The starting design is a 94-residue helical minibinder set against a TRAM domain-containing protein from the Terrabacteria group. Nothing here was measured: structures and binding effects alike are computational predictions.

Target: MLDTSTIIDGRIADISQTGFIVGTLVVPRFVLNELQRIADSADTMRRNRGRRGLEILNRLQKDATVPIEIVDTDVEGIADVDGKLVKMARDQHCPIITNDFNLNRVAELQGVKVLNINELANAIKPVLLPGEDIHIKIMQDGKELGQGVGYLDDGTMIVVENGRQFMNMMIEVTVTRVLQTVAGRMIFAHPKQQANIASNPAPAPQSSLKQRQA

Starting design: QPRAFEFENPEDEELPGQIWRRLYELYRAESEEEKERIREELDELFERAARSEAAFLFRQVMLNGVVYFFEMSGQEEEFERVYERIQEIFEANQ

Predicted complex (target, then binder):
């Protein structure tokens, strides 16, 4: 059973195409109605998210890899969508697919199984081992002197010792430690060949407003 | 092979730095009055992040930052407060 957040997120469409999902994806009419209200929002950003959600739902229906059903079942006596979802899922003994923290908490308290796409995404991330080299753009200072911070495209945070001097530069770093946290994995690294990087200014970012010289 | 994160929208490029600076200031703050002011500023920045087309990735970046500054430094109450607040804001903007 899909909630609004999962549809707007969109990864469910890509995951469904892999063949990993068995069974039927269920979208209650009141979730579809919520998507339509979001897509009609006066707020431009909210409207764009709602329209993205409707596009993802249409893609799910057309791709047909996993059957999807829009069901007209409603839940009387409950005003909010999250409460309706939990009640419906409990009555039908089926899981909810959601990344919504509050919905996840409410569902667990009522004995409803939750399938969380962020947990799946963390579980399937490529393994990074100490000694491996990766490319990272240093985007932020760390809390310790000289640390720089960057991110991989999967949201993995990289803390680079002595990385601050390369602010806004794409550099190669060597992984030294991998830490699993409640938010996912966090990687510690140091610049590869630090001395060589200091003498070679290319390929520095073109934006002079983002270049920082101490 | 993992790829470095890059922003598609240039307007979003500044937001992680603004959030990171406020998280650092919260990590160092000593008075509850200063902390409350910074939390209000963070809420505004979190709202902007939640409305971005890159909101999913911003959520991951910010949650990792909160772990880094607060959980790993032993500030468990602040960790729980900010972590839960991020999730509440992102859920409210779905």
């Amino acid at each position: 059973m899909l909630d609004t957040s999962t549809i707007i997120d969109g990864r469910i469409a890509d995951i469904s195409q892999t063949g990993f999902i068995v069974g039927t994806l269920v979208v209650p009419r009141f979730v579809l109605n919520e998507l339509q209200r979001i897509a009609d929002s006066a707020d431009t950003m909210r409207r764009n998210r709602g329209r993205r959600g409707l596009e993802i739902l249409n893609r799910l229906q057309k791709d047909a890899t996993v059957p999807i059903e829009i069901v007209d079942t409603d839940v009387e006596g409950i005003a909010d969508v999250d409460g309706k979802l939990v009640k419906m899922a409990r009555d039908q003994h089926c899981p909810i697919i959601t990344n919504d923290f509050n919905l996840n908490r409410v569902a667990e308290l009522q004995g409803v199984k939750v399938l969380n796409i962020n947990e799946l995404a963390n579980a399937i991330k490529p393994v990074l081992l100490p000694g491996e080299d990766i490319h990272i753009k240093i985007m932020q200072d760390g809390k310790e002197l000289g640390q720089g911070v960057g991110y991989l495209d999967d949201g993995t945070m990289i803390v680079v010792e002595n990385g601050r001097q390369f602010m806004n530069m794409m550099i190669e770093v060597t992984v030294t430690r991998v830490l699993q946290t409640v938010a996912g994995r966090m990687i510690f690294a140091h610049p590869k060949q630090q001395a060589n990087i200091a003498s070679n200014p290319a390929p520095a970012p073109q934006s002079s407003l983002k270049q920082r010289q101490a | 092979q993992p790829r470095a994160f890059e922003f598609e929208n240039p307007e979003d490029e500044e937001l992680p730095g603004q959030i990171w600076r406020r998280l650092y200031e919260l990590y160092r703050a000593e008075s509850e009055e200063e902390k409350e002011r910074i939390r209000e500023e963070l809420d505004e920045l979190f709202e902007r992040a939640a409305r971005s087309e890159a909101a999913f990735l911003f959520r991951q970046v910010m949650l990792n930052g909160v772990v880094y500054f607060f959980e790993m430094s032993g500030q468990e109450e602040e960790f729980e407060r900010v972590y839960e607040r991020i999730q509440e804001i992102f859920e409210a903007n779905q």

The binder's opening loop runs along target Tyr151 to Asp153, held by backbone hydrogen bonds. Helix 1 meets target Lys137, Gln140 and Lys143. Helix 3 lays Tyr68 and Met72 on a hydrophobic patch formed by target Met157, Val159, Leu179 and Met186, while helix 4 reaches target Phe101 and Val182. All mutations are in the binder, and each mutant is made from and compared with the running best, initially this design.

Problem: After L63K, S73A and F79H, does the binder attach better?

Solution: No, it is predicted to attach less well. In helix 3, Leu63 grazes target Ala183 and Ser73 hydrogen-bonds to target Lys143; in helix 4, Phe79 rests on target Val182. The mutant cannot be placed reliably, so the loss of a hydroxyl and two hydrophobic side chains is only a possible cause.

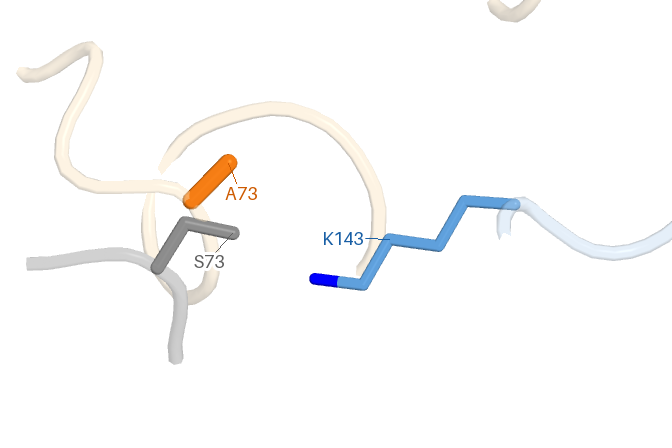
S73A beside target Lys143, with the old side chain gray, the new one orange and the target blue. In every panel, a dashed line is a polar contact in that particular model; the discussion ignores those that don't recur across predictions.

Problem: What happens to binding with E14F and Y27L?

Solution: It likely goes down. Both sit in helix 1, where Glu14 has no lasting target partner and Tyr27 only brushes target Lys143. These sparse contacts do not explain the decline, and the mutant's placement is uncertain.

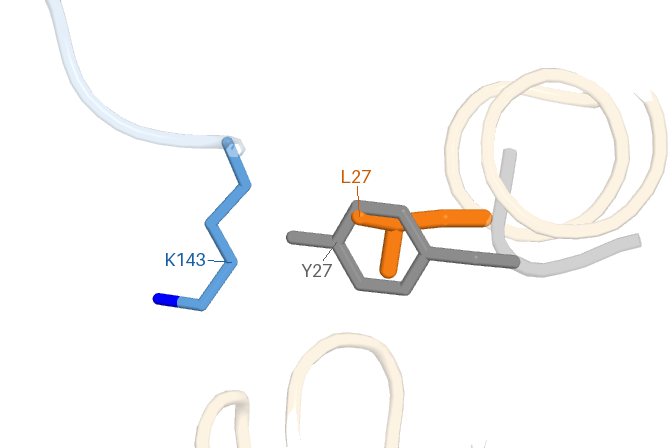
Y27L beside target Lys143.

Problem: Are E13L, Y27Q and L57K together expected to enhance or reduce affinity?

Solution: They are expected to do neither. Leu13 gives up helix 1's salt bridge to target Lys137, while position 27 and helix 3's position 57 remain marginal contacts. The salt bridge appears dispensable in this combination.

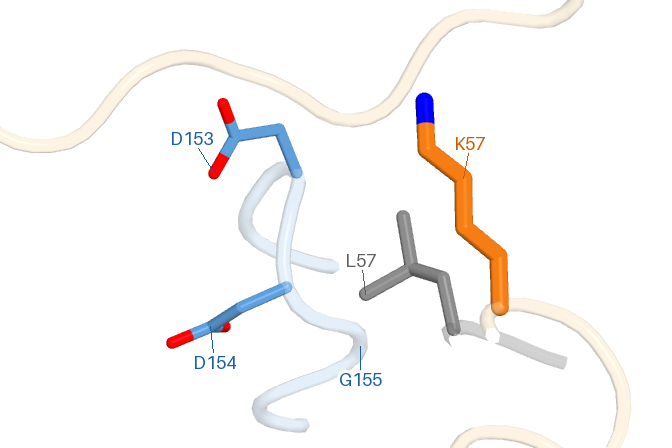
L57K near target Asp153, Asp154 and Gly155.

Problem: Predict the effect of A4L, Y68D and M72D on complex formation.

Solution: It is predicted to be disfavoured. Ala4, in the opening loop, touches target Met170, and Tyr68 and Met72 cover the hydrophobic patch. No dependable arrangement emerges for the mutant, but burying two negative charges against nonpolar side chains is plausibly costly.

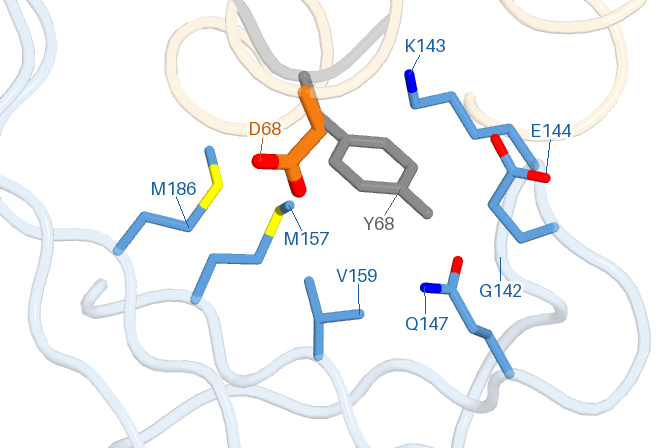
Y68D overlaid on the earlier pose, with target Lys143, Gln147, Met157, Val159 and Met186.

Problem: Does V61A make the binder attach better?

Solution: No, it is predicted to attach about as before. Alanine in helix 3 still touches target Tyr151, suggesting that valine's extra bulk adds little.

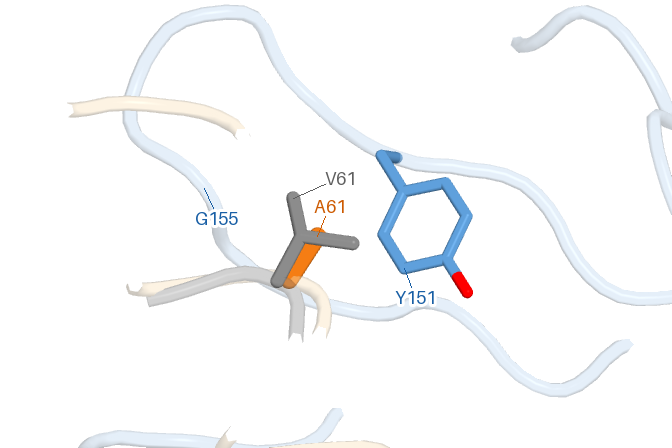
V61A beside target Tyr151 and Gly155.

Problem: What happens to binding with A4Q, E14P and V67M?

Solution: It likely goes down. Larger side chains replace Ala4, against target Met170, and helix 3's Val67, against target Thr181. Proline, lacking a backbone NH, may also disturb helix 1. With no trustworthy model of the mutant complex, the cause stays open.

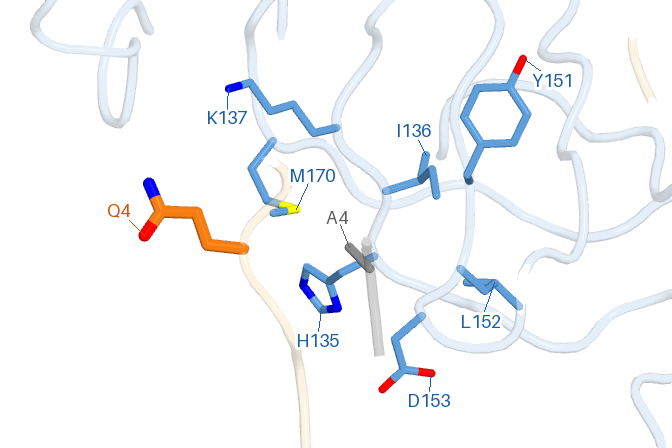
A4Q overlaid on the earlier pose, with target Ile136, Leu152 and Met170.

Problem: Is W20Y expected to enhance or reduce affinity?

Solution: It is expected to do neither. Tyrosine keeps this helix 1 position against target Gln140, Val149 and Met157. Tryptophan's hydrogen bond to the backbone of target Asp141 disappears, apparently at little cost.

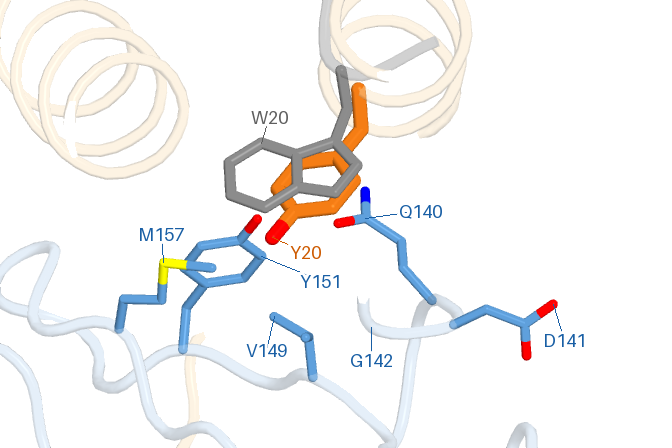
W20Y among target Gln140, Asp141, Val149 and Met157.

Problem: Predict how P2L, N64R and Q87H affect complex formation.

Solution: It is predicted to be disfavoured. Beforehand, loop residue Pro2 touches target Leu152, helix 3's Asn64 hydrogen-bonds to the backbone of target Gly155, and helix 4's Gln87 leans on target Phe101. The new contacts cannot be modelled with confidence, and no single mutation can be blamed.

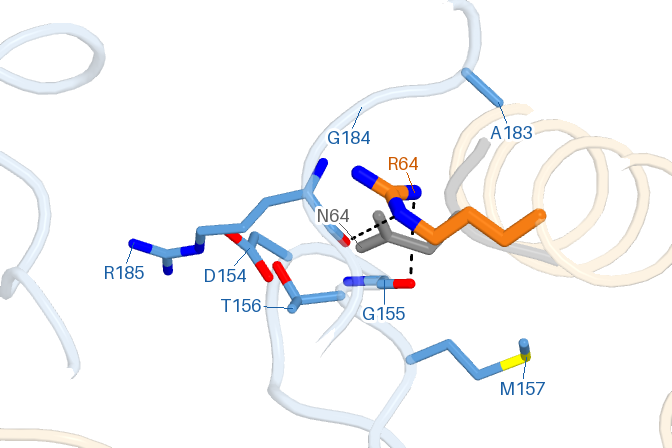
N64R near target Gly155, Met157, Ala183 and Arg185.

Problem: After E14P and Y68N, does the binder attach better?

Solution: No, weaker attachment is predicted. Tyr68 covers target Met157, Val159 and Met186 while hydrogen-bonding to target Gln147 and the backbone of target Lys143. Asparagine is probably too short to do both jobs, though the mutant's position is unresolved and proline may contribute.

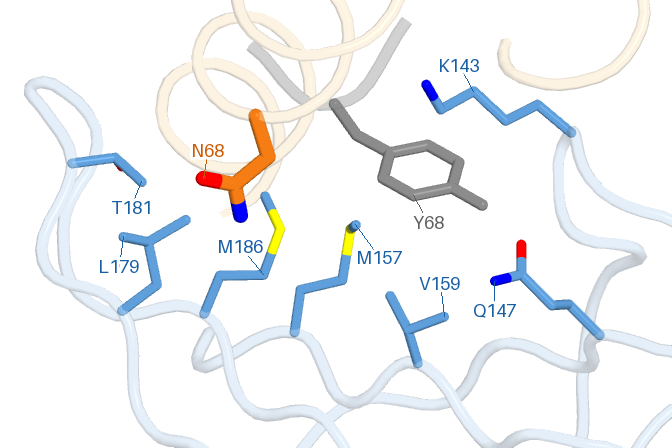
Y68N overlaid on the earlier pose, with target Lys143, Gln147, Met157 and Met186.

Problem: What happens to binding with L57F, V61A and N64R?

Solution: It likely goes up, and this mutant replaces the start as the running best. Along helix 3, Phe57 settles against target Tyr151 and Gly155, where leucine made only glancing contacts, and Ala61 still touches target Tyr151. Arg64 reaches farther than asparagine, donating hydrogen bonds to the backbone of target Ala183 and Arg185. V61A alone is neutral, which points toward the other two mutations or the combination.

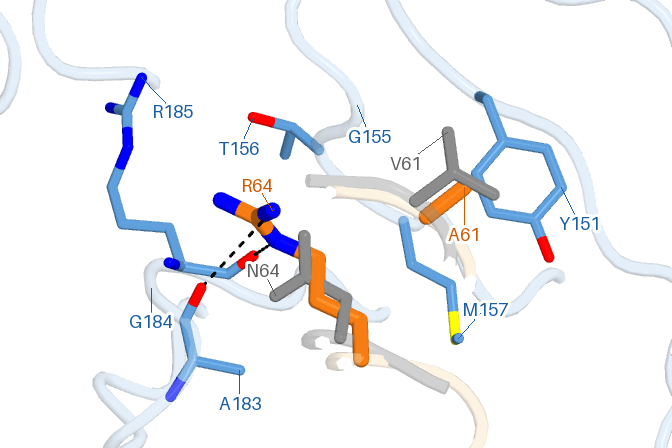
N64R and V61A with target Tyr151, Gly155, Ala183 and Arg185.

Problem: Are P16Q and W20S expected to enhance or reduce affinity?

Solution: They are expected to enhance it greatly, and both join the running best. In helix 1, Pro16 rests on target Met139, whereas Gln16 hydrogen-bonds to target Gln140 and Tyr151. Ser20 surrenders tryptophan's broad packing but also hydrogen-bonds to target Gln140. Polar partners seem to suit this spot, and removing proline may steady the helix, but neither mutation is tested alone.

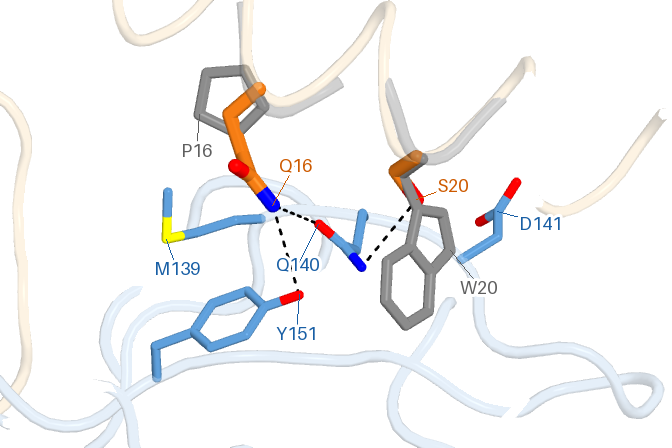
W20S and P16Q with target Met139, Gln140, Asp141 and Tyr151, the old binder overlaid on the new pose.

Problem: Predict the effect of Y83F on complex formation.

Solution: It is predicted to be essentially unaffected. Either ring on helix 4 only skims target Val182 and Ala183, so the hydroxyl seems unimportant.

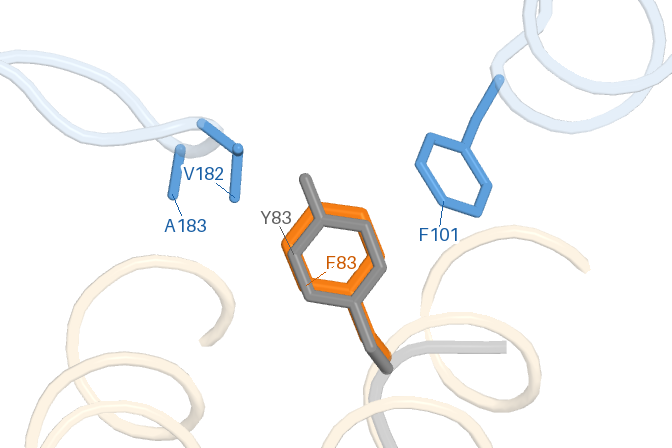
Y83F near target Phe101, Val182 and Ala183.

Problem: With Y68D and E84W, does the binder attach better?

Solution: No, it is predicted to attach far less well. Asp68 gains a salt bridge to target Lys143 but loses target Met157, Val159 and Gln147. In helix 4, Trp84 touches target Phe101 and Arg105 but cannot keep glutamate's salt bridge to the latter. Uncovering the hydrophobic patch is a likely cost, although both mutations may matter.

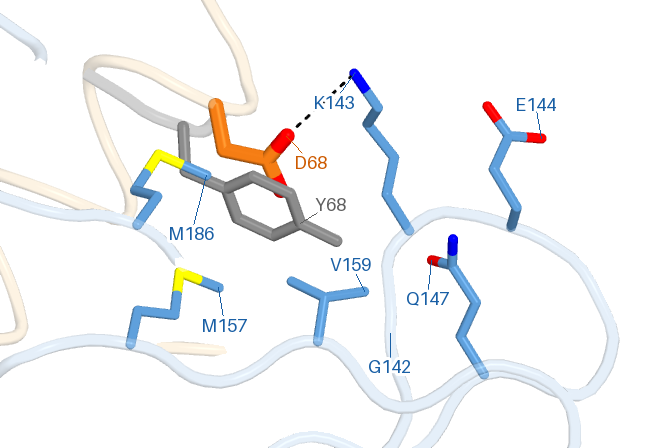
Y68D among target Lys143, Gln147, Met157, Val159 and Met186.

Problem: What happens to binding in the A61F mutant?

Solution: It likely stays put. Where alanine touches target Tyr151, Phe61 covers both that residue and target Gly155, but the binder's Phe57 loses those same contacts. The two rings, one helical turn apart, seem to compete for one surface.

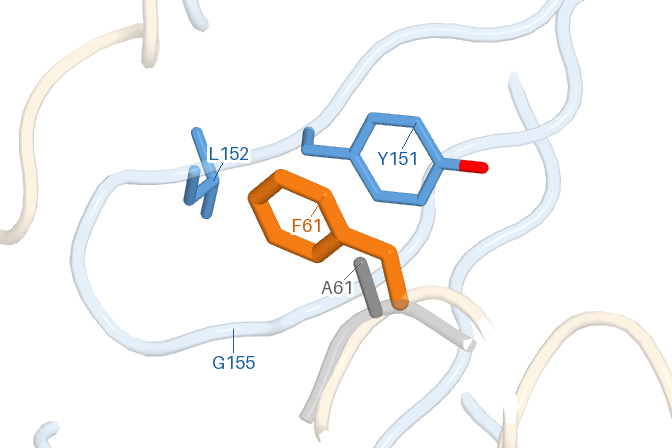
A61F beside target Tyr151, Leu152 and Gly155.

Problem: Are A61G, R64K and Y68Q expected to enhance or reduce affinity?

Solution: They are expected to reduce it sharply. Gln68 keeps a hydrogen bond to the backbone of target Lys143 but no longer reaches target Met157, Val159 or Gln147. Lys64 loses arginine's bond to the backbone of target Arg185. Gly61 makes a backbone hydrogen bond to target Tyr151, yet may loosen helix 3. Losing the tyrosine ring is a recurring suspect, though not isolated here.

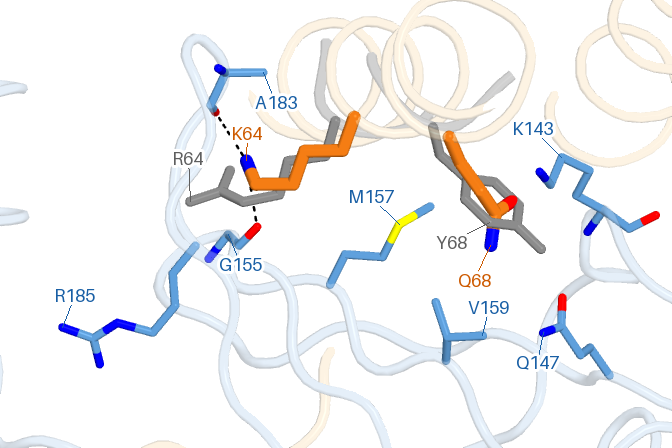
R64K and Y68Q with target Lys143, Gln147, Met157, Ala183 and Arg185.

Problem: Predict how F5K, S73W and Q94W affect complex formation.

Solution: It is predicted to be disfavoured. Lys5 preserves the opening loop's backbone pairing with target Tyr151. Trp73 trades serine's hydrogen bond to target Lys143 for bulky contact with target Lys143 and Glu144. At the binder's tail, Trp94 loses a hydrogen bond and most contact with target Arg49. Large aromatics may fit these charged surroundings poorly.

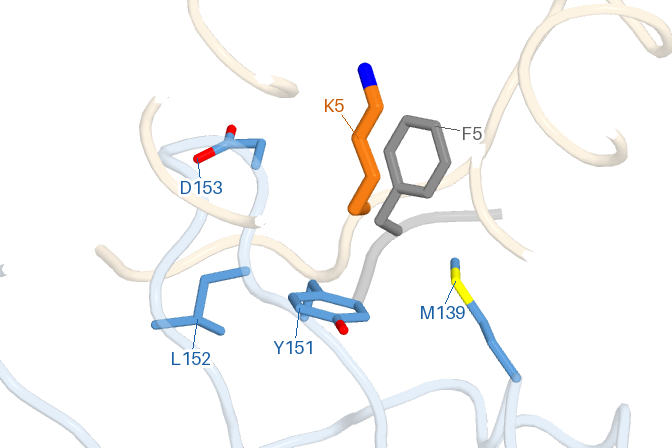
F5K with target Met139, Tyr151, Leu152 and Asp153.

Problem: After F5K alone, does the binder attach better?

Solution: Yes, it is predicted to attach better, and it becomes the running best. Lys5 keeps the backbone bond to target Tyr151 and shifts its packing from target Leu152 to target Met139. Its positive charge may complement neighbouring target Asp153, although no salt bridge is modelled. This implicates one or both tryptophans in the previous mutant's decline.

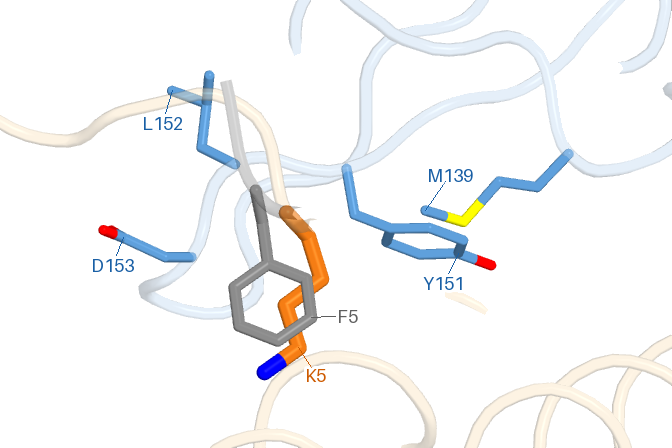
F5K beside target Met139, Tyr151, Leu152 and Asp153.

Problem: What happens to binding with Y24M, Q60F and R64N?

Solution: It likely stays put. Met24 in helix 1 extends tyrosine's contact with target Lys143 to target Asp141 and Gly142, while position 60 in helix 3 remains peripheral. Asn64 swaps arginine's bonds to the backbone of target Ala183 and Arg185 for one to target Gly155. Gains may offset losses, or arginine may matter less than its reach suggests.

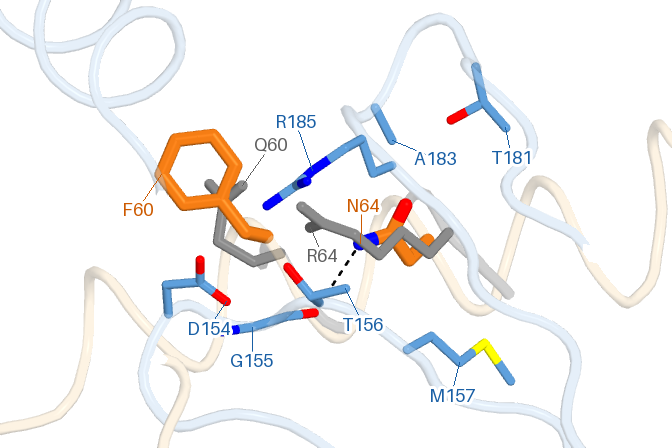
R64N and Q60F with target Asp154, Gly155, Met157, Ala183 and Arg185.

The overall best design carries F5K, P16Q, W20S, L57F, V61A and N64R. Its interface is confidently modelled, and it is predicted to bind far better than the start.

Final design: QPRAKEFENPEDEELQGQISRRLYELYRAESEEEKERIREELDELFERAARSEAAFFFRQAMLRGVVYFFEMSGQEEEFERVYERIQEIFEANQ

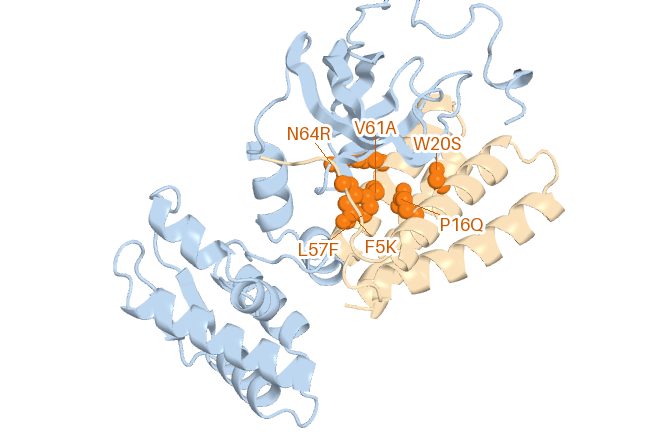
The final complex, with the target pale blue, the binder pale orange and side chains that differ from the start as orange spheres.

The predictions favour a binder that covers the hydrophobic patch around target Met157 and Met186 with Tyr68 and Met72. Every mutant that puts a smaller polar or acidic residue at position 68 fares worse, though each carries other mutations too. Nearby, Phe57, Ala61 and Arg64 are favoured as a set, supplying a ring against target Tyr151 and hydrogen bonds to the target backbone. A second ring at 61 adds nothing evident, and arginine may be replaceable.

Around target Gln140, the predictions strongly favour the hydrogen-bonding pair Gln16 and Ser20. In the opening loop they favour lysine over phenylalanine at position 5, with backbone pairing to target Tyr151 preserved. On the less certain evidence of combined mutations, they discourage acids over the hydrophobic patch, proline at binder position 14, and tryptophans at binder positions 73 and 94 together.